Biochemist: What surface does this nanobody cover on its target, a chemotaxis protein from Rhodobacterales?

The target sequence, possibly a single domain, is MTPTFQSRRTSLVPIAAALQAATVEYAESRLAFEKVSQELQAARLCQAPERVELADQSDAAVEAMEVSQERVANLMAGLQAMGGLSDFYAFVSAHNRDAT

The starting nanobody, numbered sequentially along its chain, is QVQLVESGGGLVRTGGSLRLSCAASGSISGRNPMKWYRQAPGLQREWIATIGRTGFAAYASSVEGRFTGSRENEETVYLYLNNLEPEDTAVYYCEVRDRETKVDYWGQGTQVTVSS

Backbone model:
Amino acid sequence: MTPTFQSRRTSLVPIAAALQAATVEYAESRLAFEKVSQELQAARLCQAPERVELADQSDAAVEAMEVSQERVANLMAGLQAMGGLSDFYAFVSAHNRDAT
Amino acid sequence: QVQLVESGGGLVRTGGSLRLSCAASGSISGRNPMKWYRQAPGLQREWIATIGRTGFAAYASSVEGRFTGSRENEETVYLYLNNLEPEDTAVYYCEVRDRETKVDYWGQGTQVTVSS
Repeated sequence: MTPTFQSRRTSLVPIAAALQAATVEYAESRLAFEKVSQELQAARLCQAPERVELADQSDAAVEAMEVSQERVANLMAGLQAMGGLSDFYAFVSAHNRDAT
Repeated sequence: QVQLVESGGGLVRTGGSLRLSCAASGSISGRNPMKWYRQAPGLQREWIATIGRTGFAAYASSVEGRFTGSRENEETVYLYLNNLEPEDTAVYYCEVRDRETKVDYWGQGTQVTVSS
């Protein structure tokens, strides 16, 4: 049986939500990393004791960026394997217009 | 114990390109993220790129679109510096942190000088 147009749109909703969530996680992790990197470099210059905790926070932010971007890549690869990248872009465009 | 060695720096004209490399030796297990920093004279050391375990790369906004990082293997990463400008003049460092021991390892740095 060939899926209907409405059935294909329903199948894409969870994937679009997951991509948006991973993108937000990346952006938040990126901002956290940039802030902690400034603080860490200042702490290293002064050999302040908080440099160890700041380095841990820096590592955590890098891990979060890496995990979220890997999730984006995996979701995009899955869409490409399904032949659905152009369908996904059409869905996202329609979804963004509805959200406005 | 880990040693990092950066190489590939040099003098280049505005608009030129360089490839930096960072090679690790020693017992860092796996594909630890390797980070690139730079330090211009009189400024704080600045993060510019992270090259992750799985091909992930992130860049500071000041270099995004011009610099590209890649991982050759578990021990070696590259940073391709394209369309260089005089403000890119700095010592470029790589860094890796052993997440188990919490020890930071830094290379000696490689000088990049971009002339007008």

Structural biologist: It covers a helical face. The target offers acidic Asp56, Asp59 and Glu66, basic Arg44, and nonpolar surface at Phe33, Ala55, Val62 and Met65. All the structures and binding outcomes we discuss are computed, and none is measured.

Biochemist: How does the first round, the binder swap Arg97Met, compare with the start?

Structural biologist: The calculation has no real preference, so the start remains the incumbent, our best so far. In CDR3, methionine trades arginine's salt bridges to the target's Asp56 and Asp59 for packing against Val52, while still touching Ala55. Gains and losses may cancel.

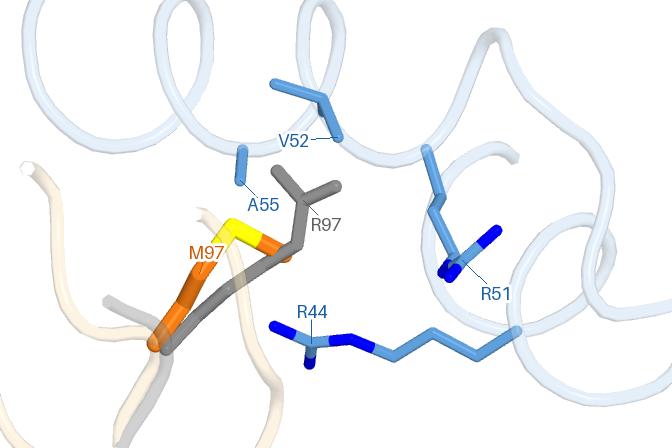
Arg97Met, with the old binder laid onto the new pose, shows the old side chain in gray, the new in orange, and target Arg44, Arg51, Val52 and Ala55 in blue. Dashes in these pictures mark polar contacts in a single prediction; the text follows the consensus of the predictions, so the two can differ.

Biochemist: What about Pro33Lys in CDR1?

Structural biologist: It comes out about level. Lysine keeps proline's contact with target Val62 and pairs with Glu63 and Glu66. However, binder Arg53 loses its bonds to that same Glu66, which may offset the gain.

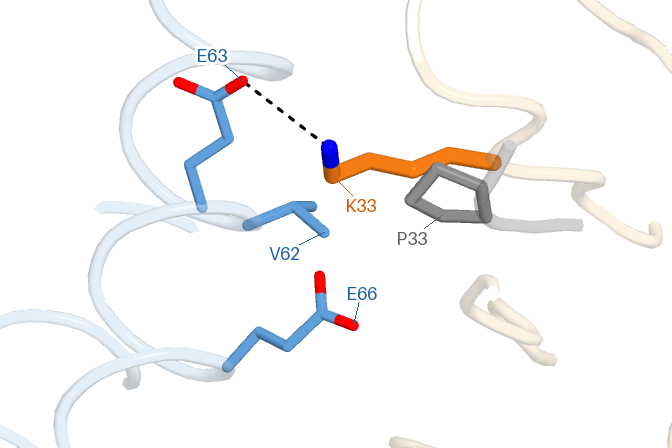
Pro33Lys is shown beside target Val62, Glu63 and Glu66.

Biochemist: And Arg97Trp?

Structural biologist: It is strongly favored by the calculation and becomes the incumbent. Tryptophan lies across the target's Val52, Ala55, Asp56 and Asp59, hydrogen bonding to Asp56. I infer that a broad ring with a hydrogen bond donor suits this patch better than arginine's charge or methionine's narrower chain.

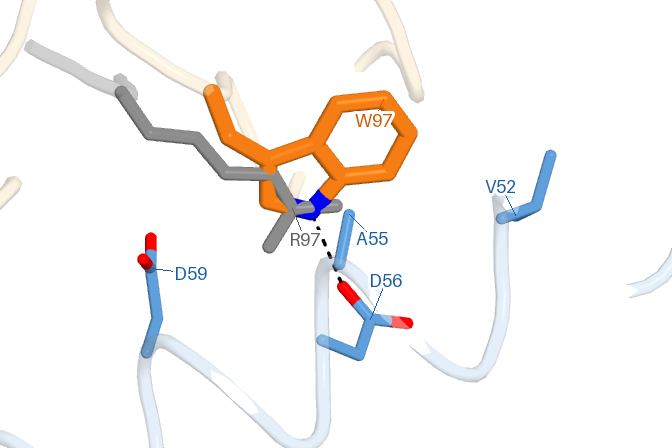
Arg97Trp is shown with target Val52, Ala55, Asp56 and Asp59.

Biochemist: Further along CDR3, what does Arg99Leu do?

Structural biologist: It is neither favored nor disfavored, and is left behind. A salt bridge to target Asp56 gives way to a glancing contact, suggesting that this bridge contributes little.

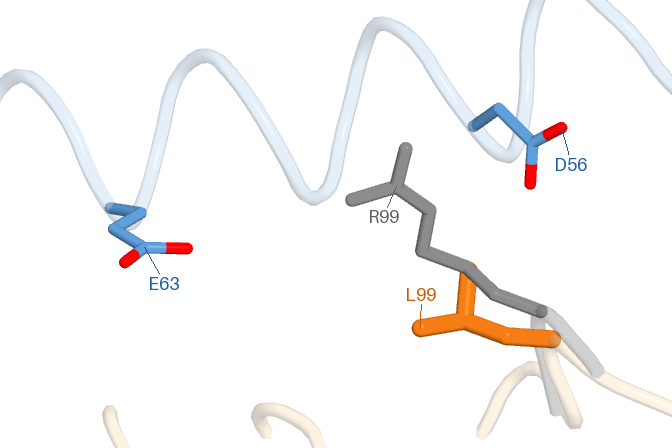
Arg99Leu appears near target Asp56 and Glu63.

Biochemist: How does Pro33Arg + Asp104His fare?

Structural biologist: The calculation strongly disfavors it. Arginine gains salt bridges to the target's Asp59, Glu63 and Glu66, but binder Lys35 loses its own to target Asp59. In CDR3, histidine replaces a salt bridge to target Arg44 with a hydrogen bond and packing. Either swap could be responsible.

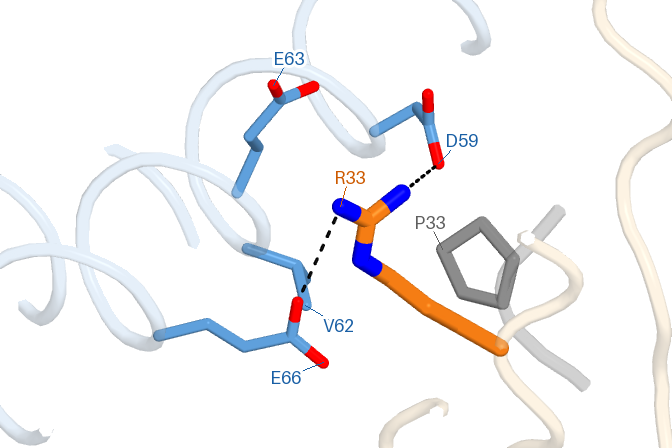
Pro33Arg is drawn with target Asp59, Val62, Glu63 and Glu66.

Biochemist: What happens with Trp97Val + Arg99Tyr?

Structural biologist: This pair is heavily disfavored. No reliable binding arrangement emerges, so I cannot describe new contacts. Losing the tryptophan's broad packing is a plausible cause, though the tyrosine may contribute.

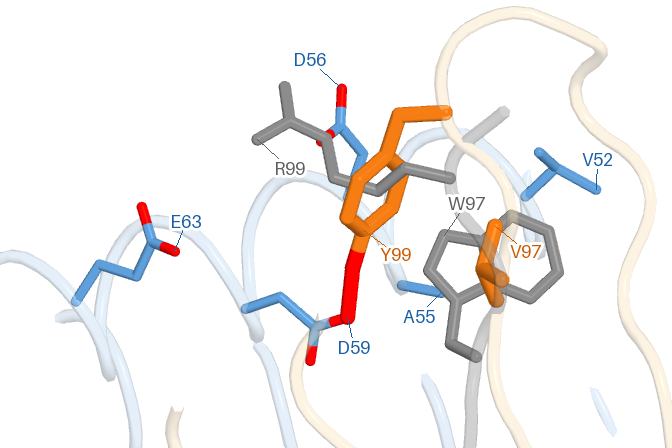
Trp97Val + Arg99Tyr is shown with target Val52, Ala55, Asp56, Asp59 and Glu63.

Biochemist: And Phe56Gln in CDR2?

Structural biologist: The calculation disfavors it. Phenylalanine rests against the target's Tyr26, Val62, Met65, Glu66 and Gln69. Glutamine hydrogen bonds to that tyrosine but leaves the valine, and binder Tyr59 loses its backbone hydrogen bond to target Arg30. Despite added packing elsewhere, this site seems to prefer a nonpolar side chain.

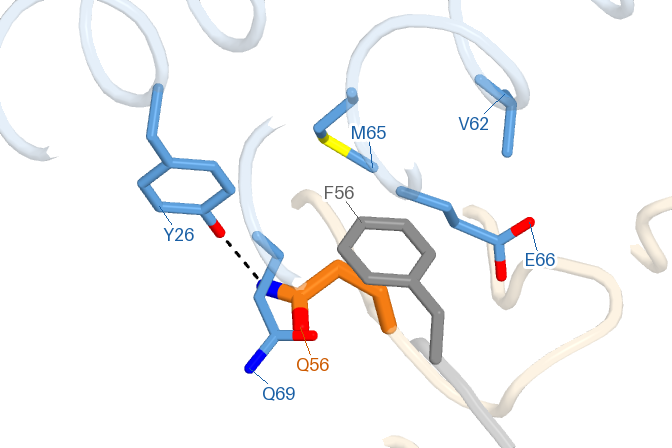
Phe56Gln appears among target Tyr26, Val62, Met65, Glu66 and Gln69.

Biochemist: What about Phe56Leu?

Structural biologist: That round is roughly a tie, so phenylalanine stays. Leucine holds on to target Met65, Glu66 and Gln69 while giving up Tyr26 and Val62, and binder Thr50 picks up target Phe33. An aromatic ring appears optional here.

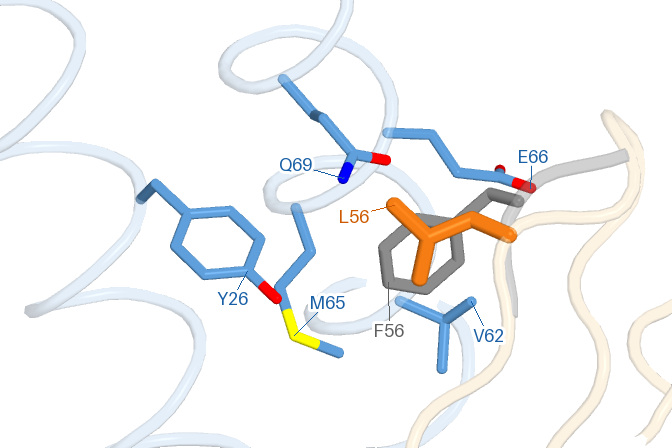
Phe56Leu is drawn with target Tyr26, Val62, Met65, Glu66 and Gln69.

Biochemist: And Phe56Leu + Asp104Ser?

Structural biologist: Again the calculation is indifferent, and the incumbent stands. Leucine packs as it does alone, while serine exchanges the salt bridge to target Arg44 for a hydrogen bond. Since leucine alone is also neutral, the charge at binder position 104 looks dispensable.

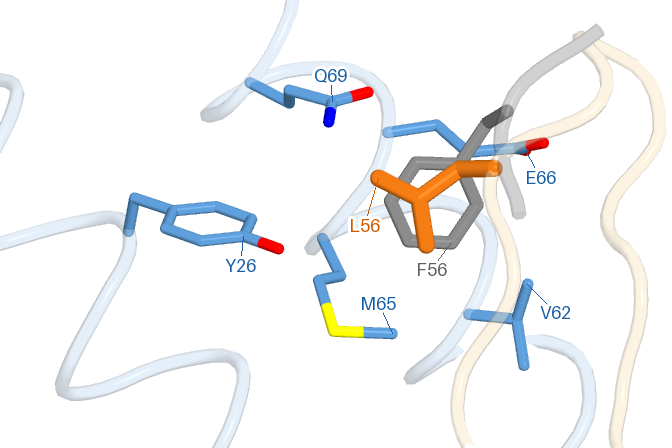
The pair's Phe56Leu swap is shown with target Tyr26, Val62, Met65, Glu66 and Gln69.

Biochemist: What comes of Pro33Ala + Gly52Asp?

Structural biologist: It is disfavored by the calculation. Proline sits against target Asp59 and Val62, whereas alanine only grazes Asp59. In CDR2, the new aspartate puts negative charge near target Glu66, which glycine hardly touches. Lost packing, repulsion or both could explain it.

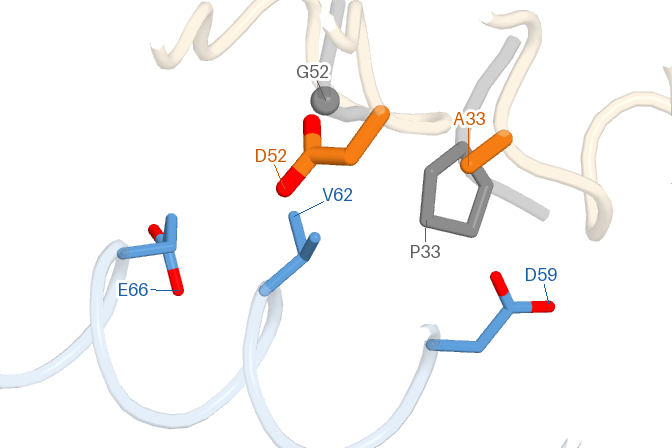
Pro33Ala + Gly52Asp appears with target Asp59, Val62 and Glu66.

Biochemist: How about Glu95Trp in CDR3?

Structural biologist: It is disfavored by a wide margin. Glutamate's salt bridge to target Arg44 disappears, and tryptophan merely brushes Leu40, Arg44 and Ala55 there. Binder Lys35 also loses its bridge to target Asp59. The added bulk apparently sacrifices charge pairs for little packing.

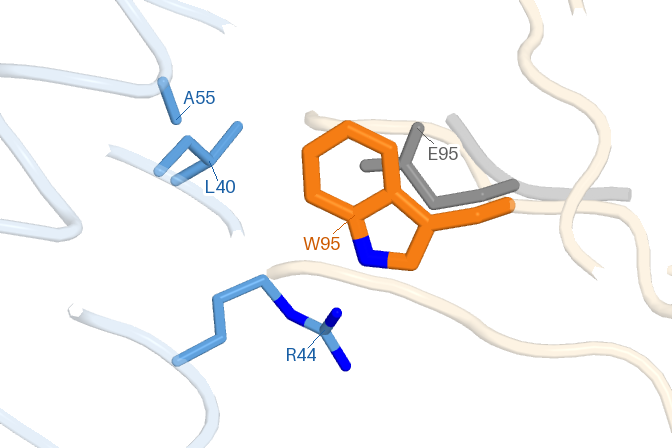
Glu95Trp is shown near target Leu40, Arg44 and Ala55.

Biochemist: What about Ala58Ile + Asp104Glu?

Structural biologist: The calculation favors this pair, and both swaps enter the incumbent. In CDR2, alanine scarcely reaches target Arg30, while isoleucine settles against target Phe33 and Met65. Glutamate preserves the salt bridge to target Arg44. The added hydrophobic contact may help, but neither swap is tested alone.

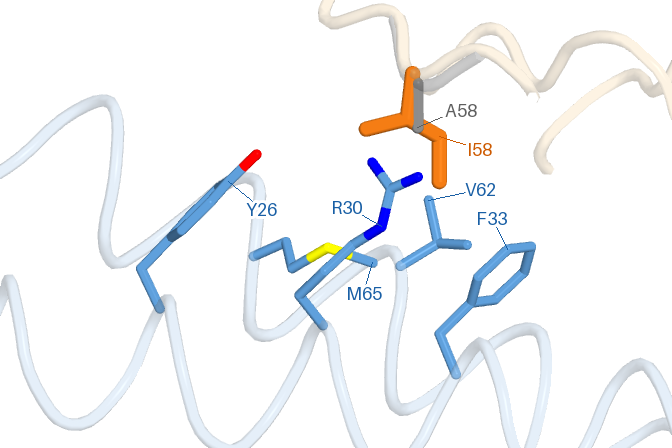
Ala58Ile is drawn among target Tyr26, Arg30, Phe33, Val62 and Met65.

Biochemist: And Arg99Ile?

Structural biologist: The prediction hardly moves, so arginine stays. In this incumbent it bridges to target Asp56 and Glu63, while isoleucine only skims Asp56. Binder Arg53 takes up a bridge to target Glu63, perhaps compensating.

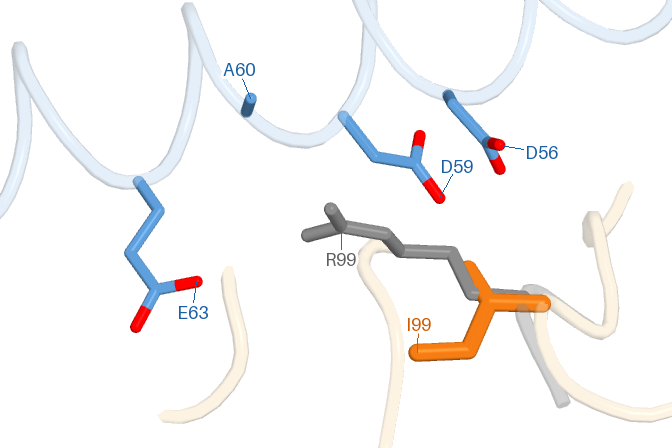
Arg99Ile appears beside target Asp56, Asp59, Ala60 and Glu63.

Biochemist: How does Trp97Arg + Val103Thr fare?

Structural biologist: The calculation disfavors it sharply. Arginine regains salt bridges to target Asp56 and Asp59, but no longer packs against Val52 or Asp59. Binder position 103 makes no lasting contact either way. Given the earlier Arg97Trp round, losing the ring is the likely cause.

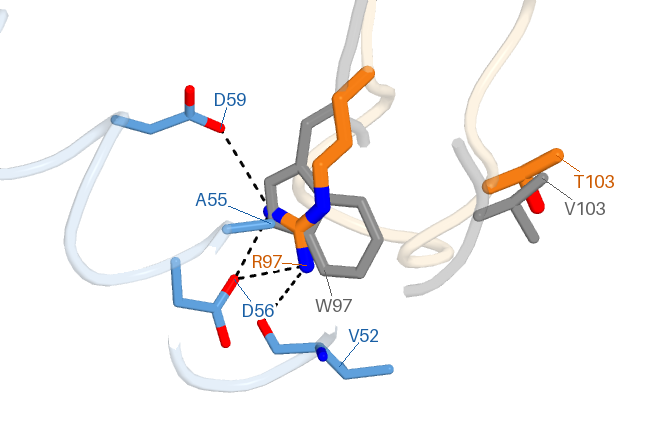
Trp97Arg + Val103Thr is shown with target Val52, Ala55, Asp56 and Asp59.

Biochemist: What does Arg53Leu + Phe56Tyr do in CDR2?

Structural biologist: It is disfavored. Leucine retains the backbone hydrogen bond to target Glu66. Tyrosine adds a hydrogen bond to target Tyr26 but loses contact with Met65. That echoes the polar glutamine at this position, although removing a positive charge near an acidic surface could also matter.

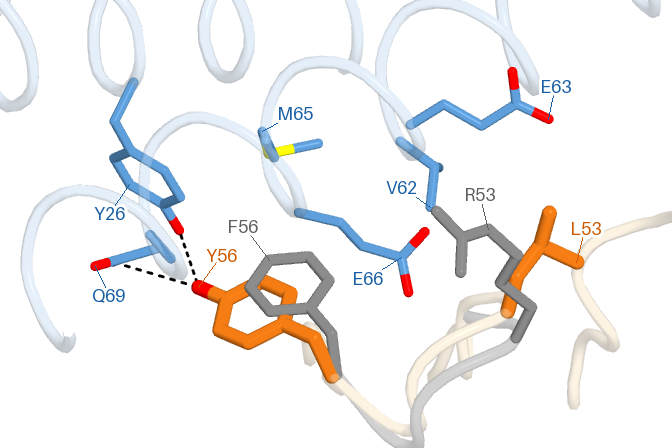
Arg53Leu + Phe56Tyr is drawn with target Tyr26, Val62, Glu63, Met65, Glu66 and Gln69.

Biochemist: And Thr50Pro + Ala57Thr, also in CDR2?

Structural biologist: Favored by the calculation, this pair is carried forward. Proline keeps threonine's contact with target Val62 and adds Phe33, while binder Ile58 now reaches target Arg30. Binder position 57 has no stable contact before or after. Fuller packing may explain the gain, though I cannot assign it to either swap.

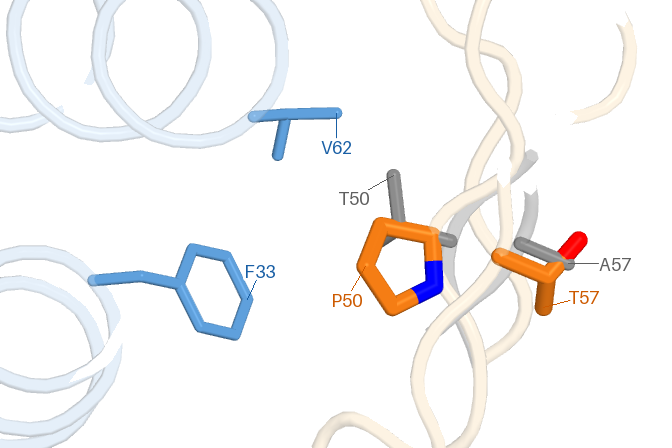
Thr50Pro + Ala57Thr appears with target Phe33 and Val62.

Biochemist: Which design is best overall?

Structural biologist: The one carrying Thr50Pro + Ala57Thr + Ala58Ile + Arg97Trp + Asp104Glu. It is strongly favored over the start, and its interface is predicted with confidence.

Its sequence is QVQLVESGGGLVRTGGSLRLSCAASGSISGRNPMKWYRQAPGLQREWIAPIGRTGFTIYASSVEGRFTGSRENEETVYLYLNNLEPEDTAVYYCEVWDRETKVEYWGQGTQVTVSS

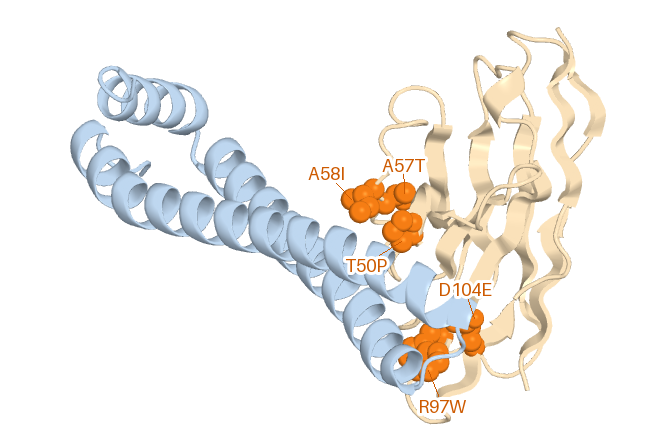
The whole final complex shows the target in pale blue, the binder in pale orange, and side chains that differ from the start as orange spheres.

Biochemist: So what does this target want from a binder?

Structural biologist: Most clearly, the predictions favor tryptophan at binder position 97, spread over the target helix from Val52 to Asp59. They also favor nonpolar packing around target Phe33, Val62 and Met65. The binder supplies that with phenylalanine or leucine at 56, plus Pro50 and Ile58, although those two are supported only by paired swaps.

The favored designs keep binder Glu95 paired with target Arg44, binder Lys35 with target Asp59, and binder Pro33 against target Asp59 and Val62. Other binder positions are more forgiving: 104 accepts either acid or serine, and 99 tolerates leucine or isoleucine.

The predictions argue against tryptophan at 95, glutamine at 56 and, less certainly, tyrosine at 56 or an acid at 52. Nor does adding positive charge at 33 bring a gain. Acidic as this face is, the modelled improvements come with broader packing while the charge pairs of binder Lys35 and Glu95 stay intact.